The target was ferrous iron transport protein A from Chloroflexota: MQQVVPREVADGSEQPQQSLTDLRPGACGRVTHIAAACQGSERRRLMDLGIVPGTLITVEMRSPAGNPTAYRVRGALIALRQEQARFVGVVALQEGAYNE

The starting antibody Fv, numbered sequentially along each chain, was: VH: DVQLQESGPSLVKPSQTLSLTCSVTGDSISSNLWSWIRKFPGNRLEYMGYVYSKGRTEYNPSLKSRISITRDTSKNQYYLDLNSVTTEDTATYYCANEHLDYWGQGTLVTVSA VL: DIVLTQSPATLSVTPGNSVSLSCRASQSIYFLLHWYQQKSHESPRLLIKYASKSESGIPSRFSGSGSGTDFTLSINSVETEDFGMYFCQQSFTIPWTFGGGTKLEIK

This is the structural model for those sequences.
Amino acid sequence: MQQVVPREVADGSEQPQQSLTDLRPGACGRVTHIAAACQGSERRRLMDLGIVPGTLITVEMRSPAGNPTAYRVRGALIALRQEQARFVGVVALQEGAYNE
Amino acid sequence: DVQLQESGPSLVKPSQTLSLTCSVTGDSISSNLWSWIRKFPGNRLEYMGYVYSKGRTEYNPSLKSRISITRDTSKNQYYLDLNSVTTEDTATYYCANEHLDYWGQGTLVTVSA
Amino acid sequence: DIVLTQSPATLSVTPGNSVSLSCRASQSIYFLLHWYQQKSHESPRLLIKYASKSESGIPSRFSGSGSGTDFTLSINSVETEDFGMYFCQQSFTIPWTFGGGTKLEIK
């Protein structure tokens, strides 16, 4: 399992406290933001997939290693690795939706 | 730093299309989302919508039949078109970046016969 | 649409005193509430994002608190430059919406 990217900035612009990677399979979350640490082409790729504030994302399934995970975004099934998904801030829309 | 500036006519007649341009410097409009907001007389703010990657948009449902937000990445500009305006569309129109921490100066558009 | 109700509509204060401005959401918006200041003839200025995080360059006398449906902007020791309109805004659901504003004025 790949490590979560280490903190790079002390001012709170690091990865979100609650990210897409924290949702358990079957859970639904609403995107709050893409972390400021995610810049340039990586940021654009997430937005190209429709991952913007307010978007609903469902965790469809997780590979046995937990990486990548398949998400449903605006009706399309997409796979994200933890390196990408950790930058997507979310709030879970259901009780108990976060991984333990 | 990012700078945004609105431009366009200050007077539009009822039933016409209100068309505004936002010129952006200090950031590329191709990578983020870019917003239009308006402020009515009496200090009420309304979020109108945004444009983002590949020209996709999200609009306030109250405006959905009349609003179009488009962009031209080669000019680093994005645009507001609001069709079939009435006097109730008189407002100061702002463009703003994704985080709403950079706003244009605002441009007053009056809709009057 | 999520309605944000700000109170009071007008708040009169003597410089040097502290005030609190209220914003209440019609449903939970978690922490997705932001505060702006707008002075006459200026564009809105972001003060606080995500309920409690101060934007860079904002004086420390401004602070935000709350979550869910009830949010507060606090200004400790109001200065003459602080007078103007204050708006809250939610980014939880489309359309993003603003509160009706609180006018902070000199007493």

Every structure and effect described here was computed rather than measured.

The first candidate combined VH Lys54→Arg, VH Arg56→Lys and VL Tyr30→Val, which left predicted binding about as potent as before. Arg54 turned a packing contact with target Asp48 into a salt bridge, and Lys56 kept the hydrogen bond to that residue's backbone. Val30 still lay against target Val91 but lost tyrosine's bond to the Ala92 backbone. Gains and losses may have cancelled, and the starting design remained the running best.

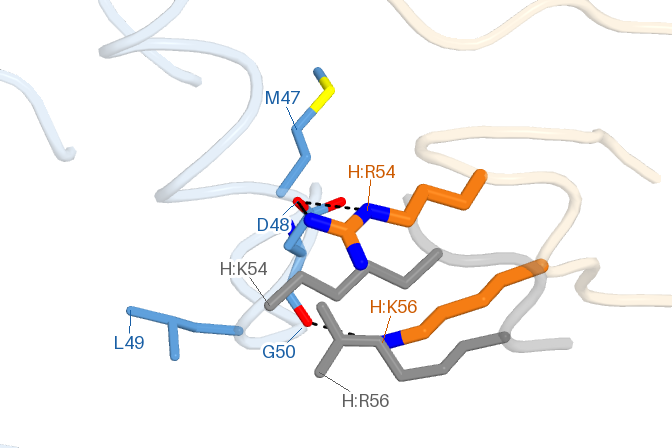
VH Arg56→Lys and Lys54→Arg are shown near target Met47 and Asp48, with old side chains gray, new ones orange and target residues blue. These views use one predicted model apiece and draw its polar contacts as dashes; the description keeps to bonds found in a majority of the models.

The predicted effect of VH Ser31→Lys was that binding became much weaker. Serine had just grazed target Arg44, and with lysine the binder could not be placed reliably. Repulsion between two positive side chains was a plausible cause. The mutation was dropped.

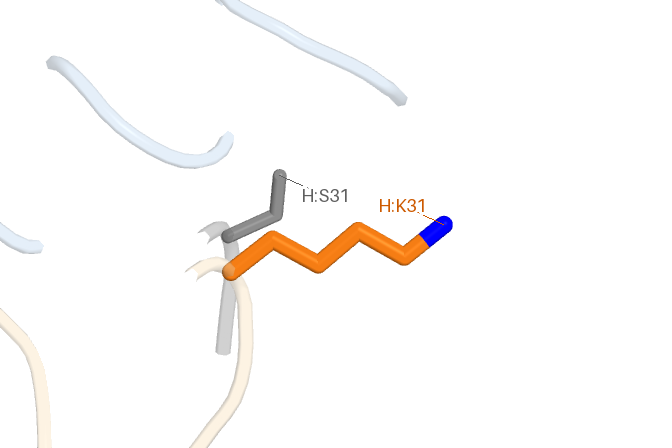
VH Ser31→Lys is shown with no target residue close enough to draw.

Next came VH Ser53→His with VH Glu58→Asp, a change predicted to be neutral. Serine had touched target Met47 and hydrogen-bonded to Asp48, whereas histidine leaned on Arg44. The shorter Asp58 still reached target Arg74 for a salt bridge. Nearby, VH Lys54 gained a salt bridge to Asp48 while VH Asn32 lost its bond to target Arg43, perhaps an even trade. Neither mutation was kept.

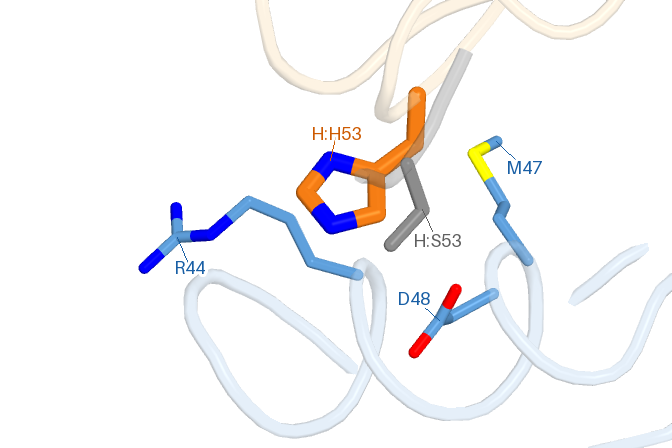
VH Ser53→His is shown beside target Arg44, Met47 and Asp48.

When VH Tyr52→Asp and VL Trp96→Phe were applied, modelled binding weakened sharply. The original rings had rested on target Val52 and Pro53 respectively, and no dependable arrangement emerged once they were replaced. A carboxylate facing valine could have been costly, but this candidate could not separate the two mutations, and it was set aside.

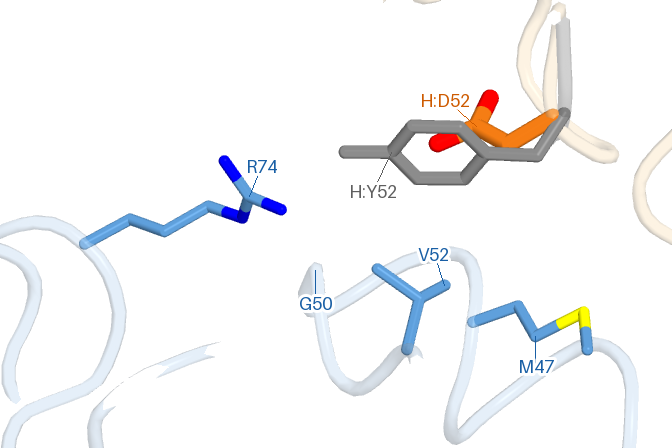
VH Tyr52→Asp is laid onto the earlier pose, near target Met47, Val52 and Arg74.

VL Leu32→Val rendered the binder more potent in the prediction. Leucine, in CDR-L1, had pressed against target Thr32, while valine only brushed Thr32 and Val91. The smaller side chain may have let others settle in: VL Tyr50 gained a hydrogen bond to the Thr32 backbone, and VH Leu33 met target Val52. Although VH Lys54 left Asp48 and VH Arg56 drew near the like-charged target Arg74, this became the running best.

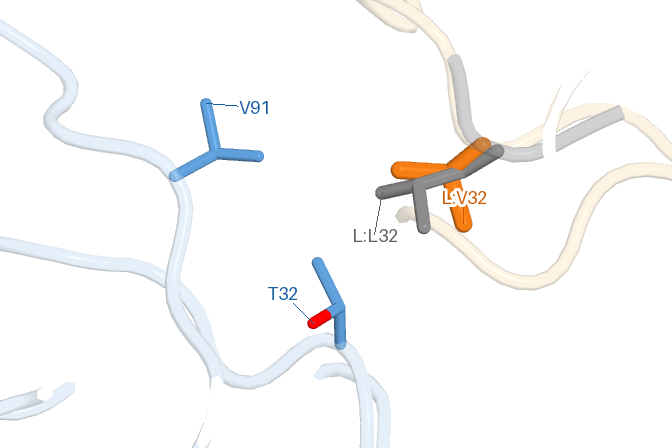
VL Leu32→Val is shown with target Thr32 and Val91.

The expected effect of VL Tyr50→Phe with VL Lys53→His, both in CDR-L2, was that binding weakened. Phenylalanine, lacking the hydroxyl, lost the bond to the target's Thr32 backbone and most contact with His33. Histidine gave up lysine's salt bridge to target Glu8. Either polar loss could have mattered, and both mutations were discarded.

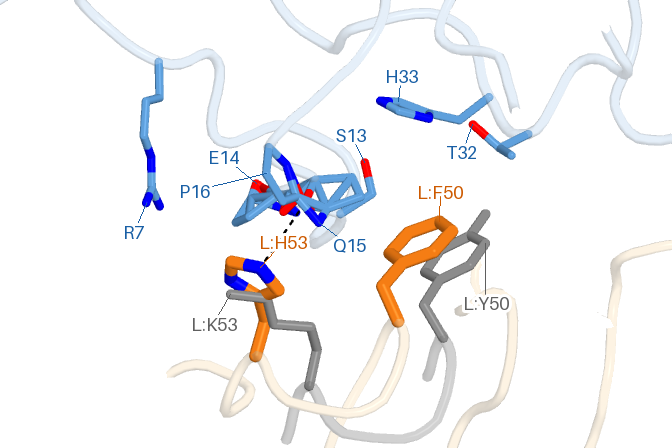
VL Tyr50→Phe and Lys53→His are shown near target Arg7, Thr32 and His33.

VH Arg56→Asn with VL Trp96→Phe was predicted to make a better binder. Arg56 had bonded to the backbone of target Met47 and Asp48, but sat close to Arg74. Asparagine made no lasting contact, so relief from repulsion may have outweighed the lost bonds. Phe96 still covered target Pro53, and VL Thr93 gained contact with target Arg30. The tolerance of phenylalanine here cast suspicion on VH Asp52 for the earlier collapse. Both mutations were carried forward.

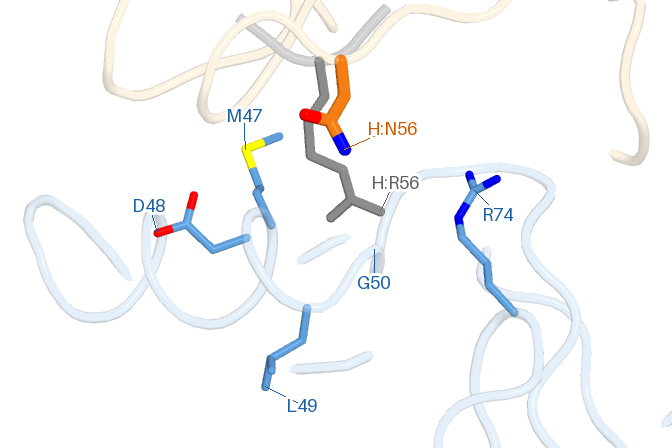
VH Arg56→Asn is shown near target Met47, Asp48 and Arg74.

With VH Tyr52→Arg and VH Ser53→Tyr applied, the hold on the target was expected to weaken greatly. These CDR-H2 positions had supplied packing against target Val52 and a hydrogen bond to Asp48. The candidate had no trustworthy placement, so a charge on a nonpolar patch and crowding by the new ring remained guesses. The running best stood.

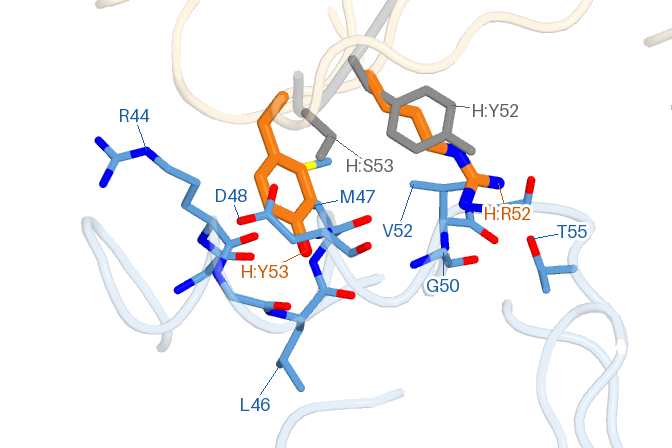
VH Ser53→Tyr and Tyr52→Arg are laid onto the earlier pose, near target Met47, Asp48 and Val52.

Together, VH Asn32→Trp, VL Glu55→Pro and VL Ile94→Pro rendered the modelled binder far less potent. Tryptophan lost asparagine's hydrogen bond to target Arg43 and found no stable partner. VL position 55 made no lasting contact either way, and position 94 swapped a faint touch on target Pro53 for one on Arg30. The binder shifted, shedding contacts with target Val52, Val91 and Arg30. No single mutation could be blamed, and none was kept.

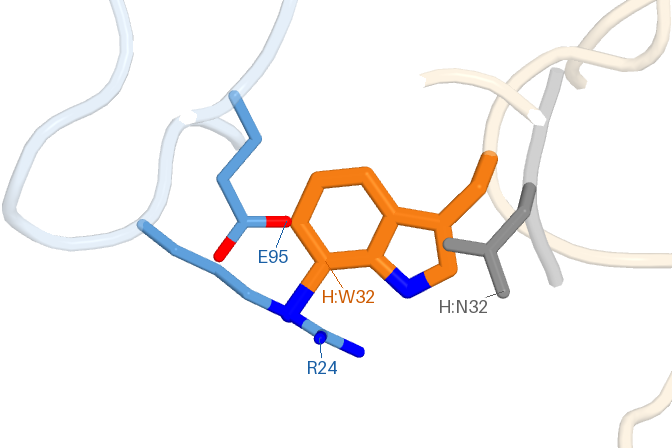
VH Asn32→Trp is shown with target Arg24 and Glu95, the old binder laid onto the new pose.

The predicted result of VH Ser31→Met, VH His99→Tyr and VL Tyr50→Ile was that binding got weaker. Met31 added packing against target Gly40 and Arg44. Where His99 had only skimmed target Arg43, tyrosine bonded to it and to the Ile34 backbone, and lay against His33. Ile50, however, lost the bond to the target's Thr32 backbone. That loss may have mattered, though the contacts alone did not explain the decline. This candidate was dropped.

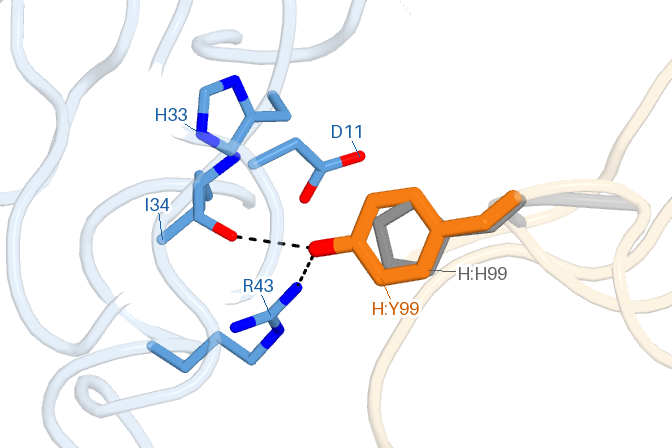
VH His99→Tyr is shown among target Asp11, His33, Ile34 and Arg43.

VH Glu98→Tyr, VL Lys53→Phe and VL Ile94→Lys made what was predicted to be a far worse binder. Glu98, in CDR-H3, had formed a salt bridge with target Arg43, while Lys53 had rested on target Val9 and Ile94 had grazed Pro53. No reliable complex emerged. Losing the salt bridge was a reasonable but unproven explanation, and the running best was unchanged.

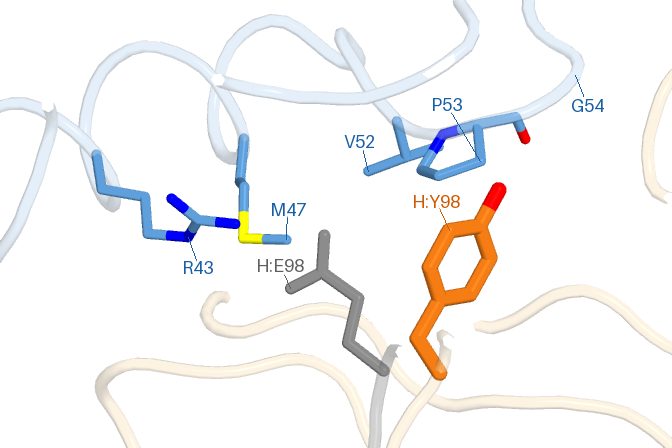
VH Glu98→Tyr is laid onto the earlier pose, near target Arg43, Met47 and Pro53.

When VH Ser30→His, Ser31→Asp and Tyr50→Trp were applied, computed binding strengthened. Both CDR-H1 serines had scarcely reached target Arg44. Now His30 lay against it, and Asp31 formed a salt bridge with it while bonding through its own backbone to Arg43. That suggested charge complementarity, consistent with lysine's poor showing at position 31. The larger Trp50 spanned target Pro53 as well as Val52, and the binder shifted, with VH Leu33 reaching target Met47. The three mutations shared the credit and entered the running best.

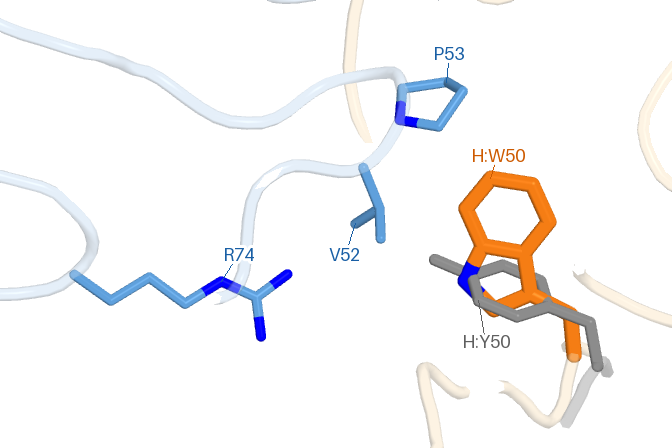
VH Tyr50→Trp is shown with target Val52, Pro53 and Arg74.

VH Asp31→Leu, VH Asn32→Phe and VL Tyr30→Phe lowered the binder's predicted potency. Leu31 touched target Gly40 instead of engaging Arg43 and Arg44, and Phe32 lay against Arg43 without a hydrogen bond. Phe30 kept its packing with target Val91 and Leu93 but lost the bond to the Gln94 backbone. The binder also moved. Nonpolar contact apparently could not replace these polar bonds, and the mutations were discarded.

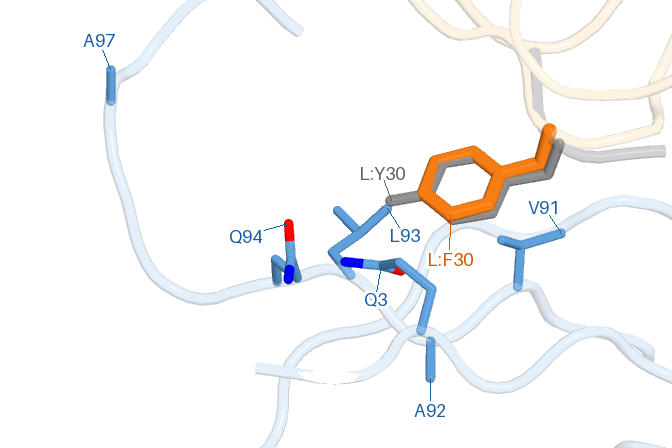
VL Tyr30→Phe is shown near target Val91, Leu93 and Gln94.

The expected effect of VL Phe31→Tyr with VL Tyr50→Trp was that binding got neither stronger nor weaker. Tyr31 stayed on target Val91 and added a hydrogen bond to the Val90 backbone, while Trp50 stayed on target Thr32 but lost the bond to its backbone. Both reached target Pro6, and VL Thr93 lost its bond to Arg30. The exchanges seemed to balance, and neither mutation was adopted.

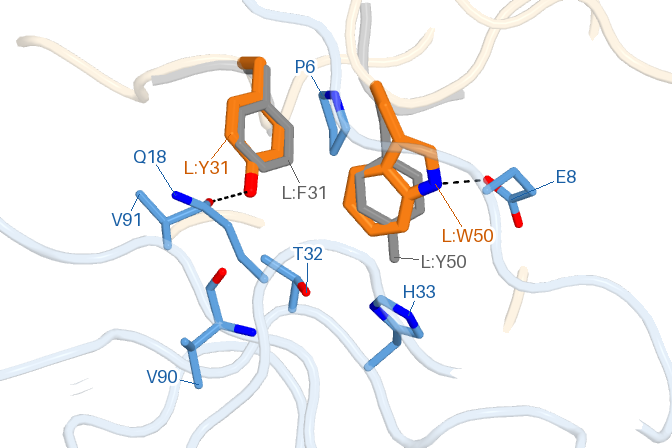
VL Phe31→Tyr and Tyr50→Trp are shown near target Pro6, Thr32, Val90 and Val91.

VL Phe31→Ser, on its own, was modelled as a roughly neutral change. The ring had touched target Gln17 and Val91, whereas serine met Pro16. VL Tyr50 lost its backbone bond to target Thr32 but also reached Pro16, and VL Val32 took up contact with Val91 as VL Tyr30 left it. Neighbours thus appeared to compensate, and the running best stayed as it was.

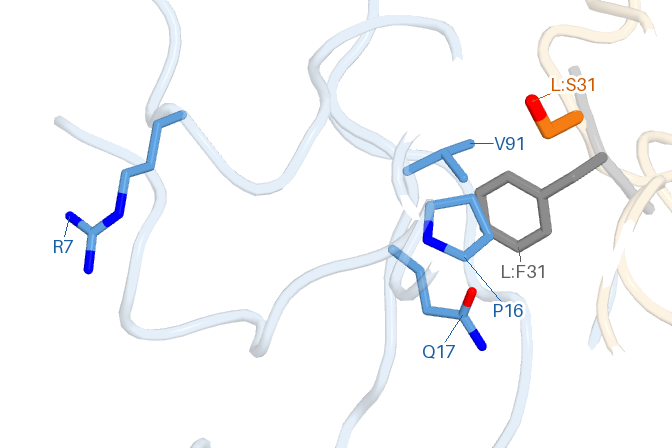
VL Phe31→Ser is shown near target Pro16, Gln17 and Val91.

The best design overall, predicted to bind far better than the start, carried VH Ser30→His, Ser31→Asp, Tyr50→Trp and Arg56→Asn with VL Leu32→Val and Trp96→Phe: VH: DVQLQESGPSLVKPSQTLSLTCSVTGDSIHDNLWSWIRKFPGNRLEYMGWVYSKGNTEYNPSLKSRISITRDTSKNQYYLDLNSVTTEDTATYYCANEHLDYWGQGTLVTVSA VL: DIVLTQSPATLSVTPGNSVSLSCRASQSIYFVLHWYQQKSHESPRLLIKYASKSESGIPSRFSGSGSGTDFTLSINSVETEDFGMYFCQQSFTIPFTFGGGTKLEIK

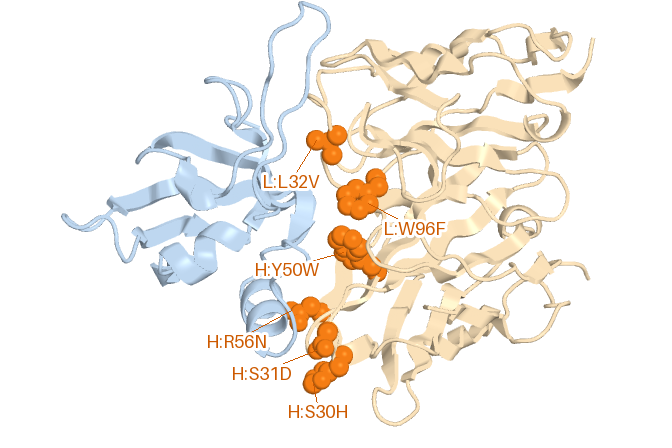
The whole final complex is shown with the target pale blue, the binder pale orange and side chains that differ from the start as orange spheres.

Taken together, the predictions favored acidic and polar partners for the target's arginines: VH Asp31 for Arg44, VH Asn32 and Glu98 for Arg43, and an acid at VH 58 for Arg74. They favored nonpolar cover over target Met47, Val52 and Pro53, supplied by VH Leu33, Trp50 and Tyr52 and VL Phe96. Along target Arg30, Thr32, Val91 and Leu93, the contact came from aromatic VL Tyr30, Tyr50 and Phe92, each also making a hydrogen bond. Valine did better than leucine at VL 32, while VL 31 tolerated both large and small side chains.

The clearest thing to avoid was lysine at VH 31. With less certainty, because those mutations came in groups, the predictions also disfavored arginine at VH 56, a charge at VH 52, and bulky rings in place of the polar residues that held target Arg43.